A glutamate sits on one strand of our target, a type II toxin-antitoxin system RelE/ParE family toxin from Bacillota, with arginines from a nanobody reaching toward it. That nanobody is our starting design. Every structure and binding effect described here is a computational prediction, and none has been measured.

The toxin: MRIHFSSTKIEKILTNERLINRNYNKEHAKRIKSRLTELQSARNLSEIPQTPPPRRHKLNGDYRDCWGIDYSRNFRIIIEPMGNFDISDLSTITEVKIVTLEDYH

The starting nanobody: QVQLVESGGGLVQPGGSLRLSCAASGFTFDDFHMNWYRQVPGQGLEWVTSIRVDGVIRYADSVKGRFTVSRDNPKSTVSLQMNSLKPEDTGVYYCMARDIVDPGLYHWGQGTQVTVSS

Predicted complex (target, then binder):
Amino acid sequence: MRIHFSSTKIEKILTNERLINRNYNKEHAKRIKSRLTELQSARNLSEIPQTPPPRRHKLNGDYRDCWGIDYSRNFRIIIEPMGNFDISDLSTITEVKIVTLEDYH
Amino acid sequence: QVQLVESGGGLVQPGGSLRLSCAASGFTFDDFHMNWYRQVPGQGLEWVTSIRVDGVIRYADSVKGRFTVSRDNPKSTVSLQMNSLKPEDTGVYYCMARDIVDPGLYHWGQGTQVTVSS
């Protein structure tokens, strides 16, 4: 999928392996890199598994219309669909924006 | 020192309006998603609205159409315009800043009281 970012700061860090390794612990950095590769390689959002890992799951509240992608037990990447898509058909979602990383437990 | 300072709370009649402000200092405001939460008496903490670094805005269903959030990055401020206020909007309103890359880095204000009563 095409990957966009909510800011130039998050883009700079997440597109640079050295900065990922510097900003996150070893275990998280490894998993974040794996999740990013999986997102880039997928043709659309339906190809990202709902089973762990990555346990793709739809969000509510302040992240309505976003998905969580786990990179640890308590941490996830928040993504938002972009472009022209039907929210009820994940195969139509071919572009995503990385919004933030979150501690959610 | 990191600070978020809310202001503009008070007592207002049902159907009235208030404008809350949150002044931020001690961190790079532009790198934080900004949020408003409220503590309603007898209930838990409730998310009200968010305004992201990319300008995307979300509202809770209970306030949509009545509340408007905005941010002013040069002034490091977030504002919440509250119109058509109801008694159920009574509570302590908190500003919250969440860093976009560090999930452990967030800041809370001390809150401002909003009371909607006749």

Numbering runs sequentially along each chain, with no antibody scheme, which makes that glutamate E80. Each step mutates the template, meaning the best nanobody design so far, and is compared with it.

What does R98L do to a CDR3 arginine that only grazes the toxin's Y63 and E102? It is predicted to diminish binding. Leucine brushes Y63 alone, so a positive charge near E102 may be useful even without a firm contact.

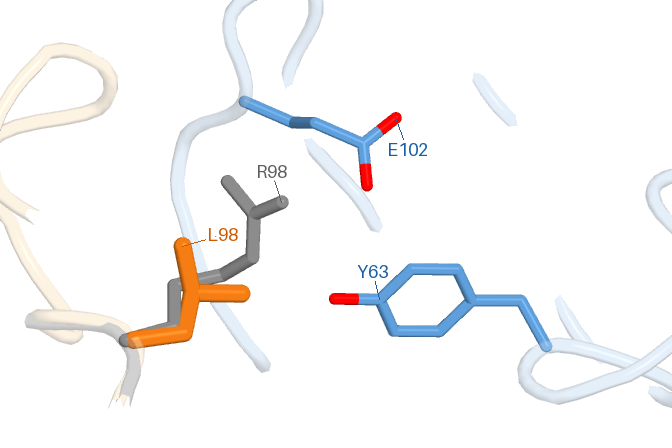
R98L beside toxin Y63 and E102, with the old side chain gray, the new one orange and target residues blue. The close-ups each come from a single predicted structure, whose polar contacts are dashed; the text counts only contacts that most of the models share.

How about D30S, at a CDR1 aspartate with no lasting contact with the toxin? The prediction is essentially unchanged, and the template stays. Serine finds no partner either.

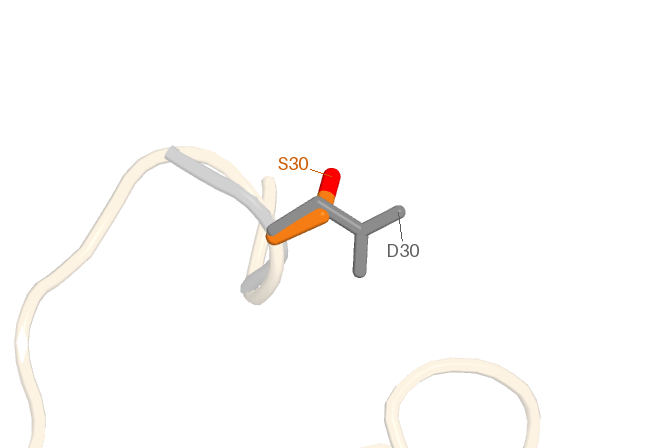
D30S, with no toxin residue near enough to draw.

What happens with D54L, where a CDR2 aspartate rests against toxin S6 and forms a salt bridge with K97, close to the like charge of E80? The modelled interface deteriorates sharply. The variant cannot be placed reliably, plausibly because leucine has no charge to offer K97.

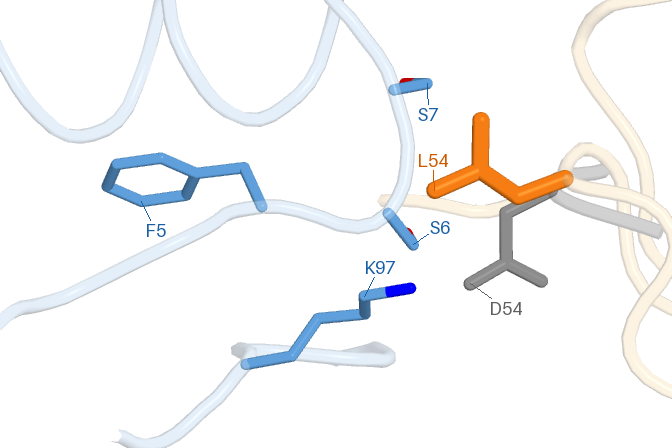
D54L laid onto the template's pose, near toxin S6 and K97.

What follows from R58E, at a CDR2 arginine that pairs with toxin E80 and hydrogen-bonds to the backbone of R64? The calculation strongly disfavors it. No dependable pose emerges, and the likely cause is an attraction to E80 turned into repulsion.

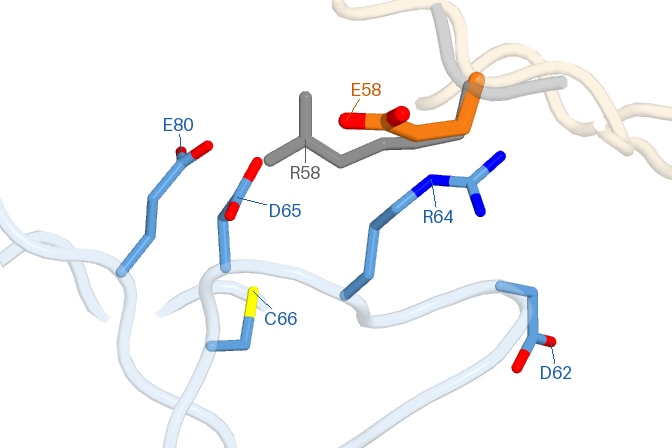
R58E among toxin D62, R64, D65 and E80.

And D54R, at the aspartate lying near the toxin's K97 and E80? By the model, this variant is far less likely to bind. Its placement is uncertain too. Since leucine and arginine both fare badly, pairing with K97 seems to outweigh any repulsion from E80.

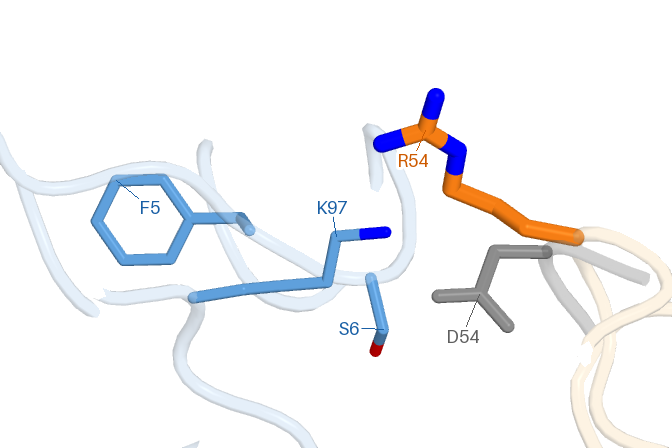
D54R superimposed on the template's pose, with toxin F5, S6 and K97.

Where does I57T lead, at a CDR2 isoleucine that has no steady toxin partner? It is computed to be unfavorable. Threonine has no partner either, so the contacts leave this result unexplained.

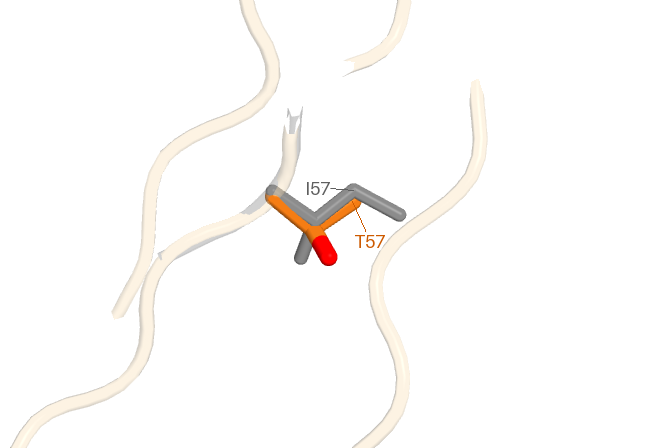
I57T, with no toxin residue within drawing range.

What about D31Q/R58E, which replaces both the CDR1 aspartate bridging to toxin K9 and the arginine bridging to E80? Predicted binding drops steeply. Again there is no trustworthy pose. R58E has a similar effect alone, so we learn little about D31Q.

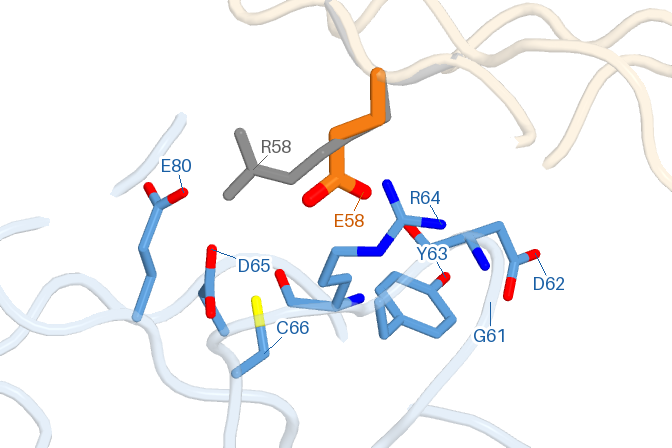
R58E from the double mutant, laid onto the template's pose near toxin D62, D65 and E80.

How does D31A/Y59A fare, given that the aspartate pairs with toxin K9 and the CDR2 tyrosine's backbone bonds to toxin R64? The pair is disfavored by the calculation. The nanobody's A59 keeps the backbone bond and A31 still touches K9, but the salt bridge is gone. That loss is a plausible cause, though neither mutation is tested alone.

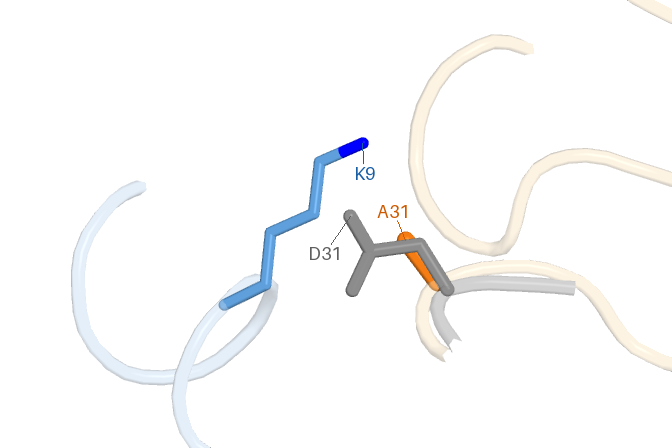
D31A next to toxin K9.

What comes of R58G/P103Q, changing the arginine at toxin E80 and a CDR3 proline nestled against toxin F75, L101, E102 and D103? The modelled interface deteriorates. Glycine makes no stable contact, while glutamine lies against toxin Y24, Y71 and F75 and hydrogen-bonds to H28, Y71 and, backbone to backbone, D103. Those bonds may not repay the lost arginine, or glutamine may carry its own cost.

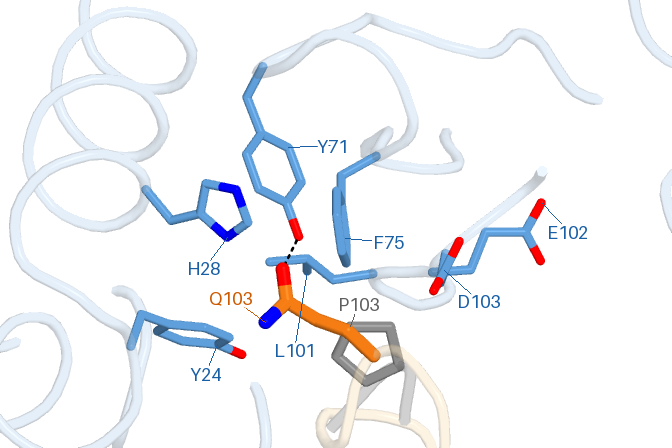
P103Q with toxin Y24, H28, Y71, F75 and D103.

What is the effect of D31S/R52Y, at the aspartate facing toxin K9 and a CDR2 arginine that bridges to toxin E80 and leans on V99, near the like charge of K97? It is computed to be highly unfavorable. The model settles on no reliable pose. Two salt-bridging charges vanish at once, which is the probable reason, but their shares cannot be separated.

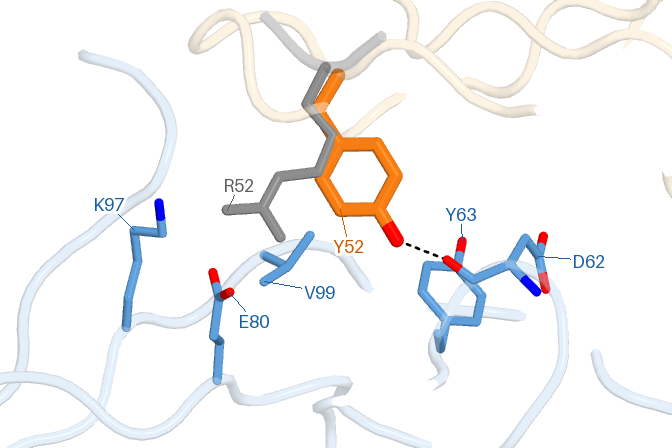
R52Y near toxin E80, K97 and V99.

What does P103V do by itself, at the proline beside toxin F75, L101, E102 and D103? The model rates it less likely to bind. Valine touches the same residues, so the contacts give no clear reason, though its branched shape may fit less comfortably.

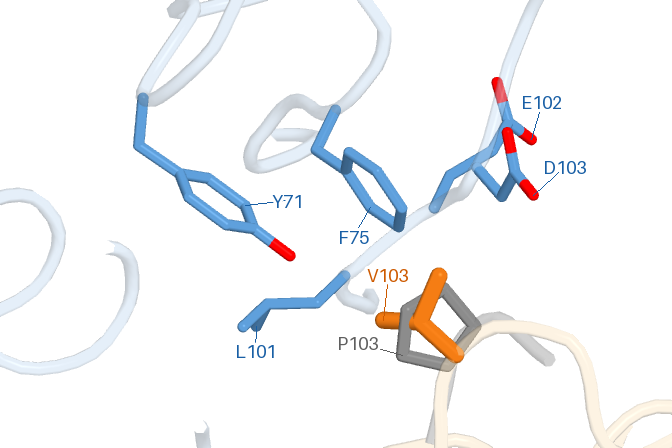
P103V beside toxin F75, L101, E102 and D103.

And P103A, at that same proline against toxin F75 and L101? Predicted binding holds about level, and the template keeps its proline. Alanine retains the neighbors and adds a backbone-to-backbone bond with toxin D103, while the nanobody's V101 comes to touch toxin K9. This spot appears to accept a compact residue.

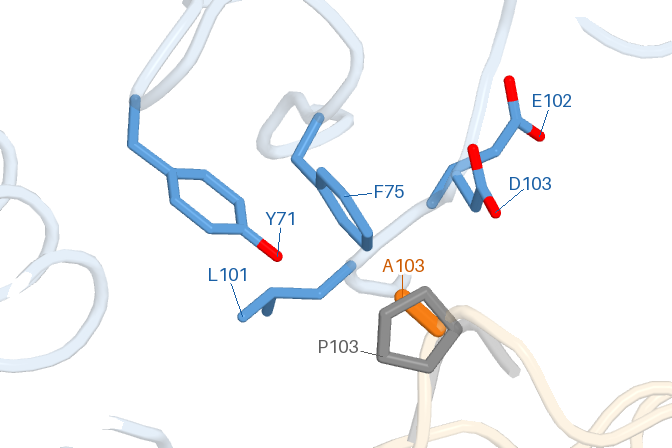
P103A with toxin Y71, F75, L101 and D103.

How does the model respond to Y59D/Y106K, changing the tyrosine whose backbone bonds to toxin R64 and a CDR3 tyrosine with no regular partner? The pair is predicted to boost binding and becomes the new template. D59 keeps the backbone bond, and K106 forms a salt bridge with toxin D103. The nanobody's R58 also settles against toxin D62, and its R98 hydrogen-bonds to toxin Y63. The new bridge may help, as may a negative charge near R64, but neither mutation can claim the credit alone.

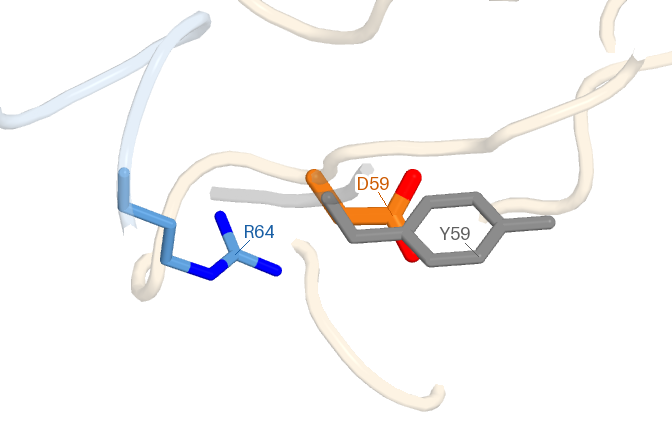
Y59D next to toxin R64.

What happens with H33I, where a CDR1 histidine rests on toxin T100 and hydrogen-bonds to the backbone of V99? The modelled interface improves, and the mutation is carried forward. Isoleucine gives up the bond but stays against T100. Elsewhere, the nanobody's I100 also meets toxin T100, its R98 bonds to the backbone of toxin L101, and its V53 leaves toxin S6. A nonpolar side chain here may let CDR3 sit more snugly along the toxin's strand.

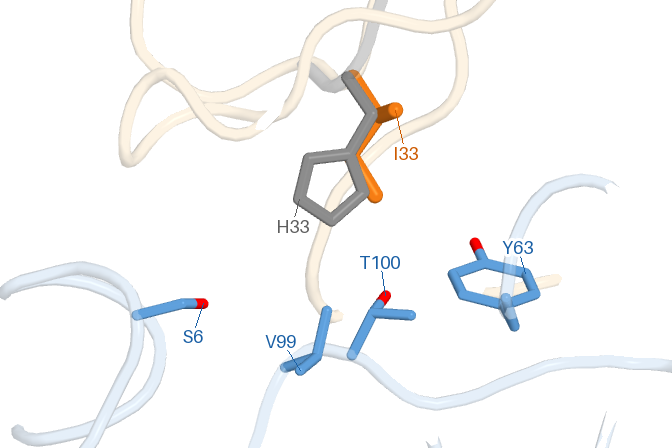
H33I among toxin S6, Y63, V99 and T100.

Where does R98K lead, now that this arginine hydrogen-bonds to toxin Y63, T100 and the backbone of L101? It is favored by the calculation and joins the template. Lysine drops the bond to Y63, keeps the other two, and lies against toxin E102 in a salt bridge. The bridge from the nanobody's K106 to toxin D103 also shows up anew. The shorter side chain probably places its charge better for E102.

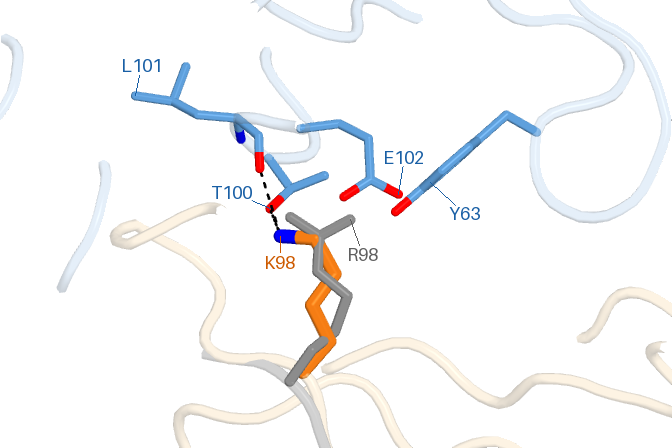
R98K with toxin Y63, T100, L101 and E102.

What about K98G, at the lysine engaging toxin T100, L101 and E102? It is predicted to diminish binding greatly, so lysine stays. Glycine holds no lasting contact, and the nanobody's K106 loses its bridge to toxin D103. Together with R98L, this suggests the position needs a positive side chain that reaches the strand.

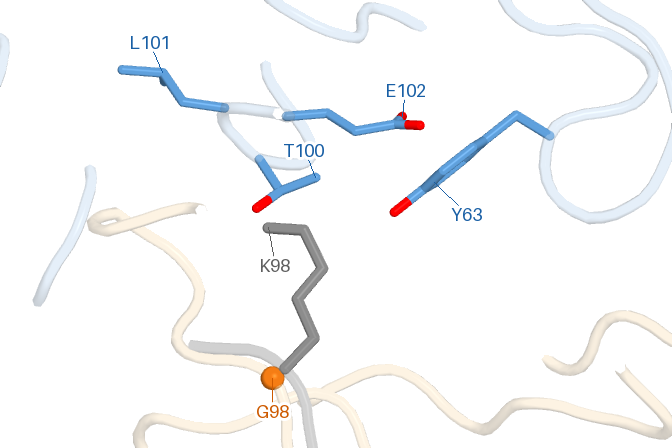
K98G beside toxin Y63, T100, L101 and E102.

The best design overall is H33I/Y59D/R98K/Y106K. By the model, it is far more likely to bind than the starting nanobody, and its interface is predicted with confidence.

The final nanobody: QVQLVESGGGLVQPGGSLRLSCAASGFTFDDFIMNWYRQVPGQGLEWVTSIRVDGVIRDADSVKGRFTVSRDNPKSTVSLQMNSLKPEDTGVYYCMAKDIVDPGLKHWGQGTQVTVSS

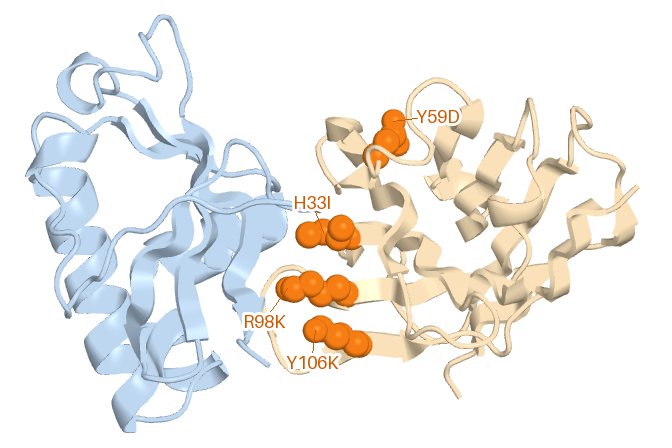
The whole final complex, with the toxin pale blue, the nanobody pale orange and the side chains that differ from the start as orange spheres.

So what does this toxin want from a binder? The predictions favor charges matched patch by patch. In CDR2, that means arginines at 52 and 58 facing toxin E80, with R58 also reaching toxin D65 in the final design, and an aspartate at 54 for toxin K97. In CDR1, an aspartate at 31 pairs with toxin K9. In CDR3, lysines at 98 and 106 meet the acidic stretch of toxin E102 and D103. The evidence is most direct for 54, 58 and 98, since 31, 52, 106 and the aspartate at 59 are tested only in combinations.

Among these charges, the model favors isoleucine at 33 against toxin T100, and a compact proline or alanine at 103 against toxin F75 and L101. The nanobody's W47, D99, I100 and V101 also line the interface, though no step tests them. The predictions argue against removing or reversing the charge at 54, reversing it at 58, neutralizing 98, or putting valine at 103. They also prefer isoleucine to threonine at 57, a reminder that a residue can matter without a steady contact with the target.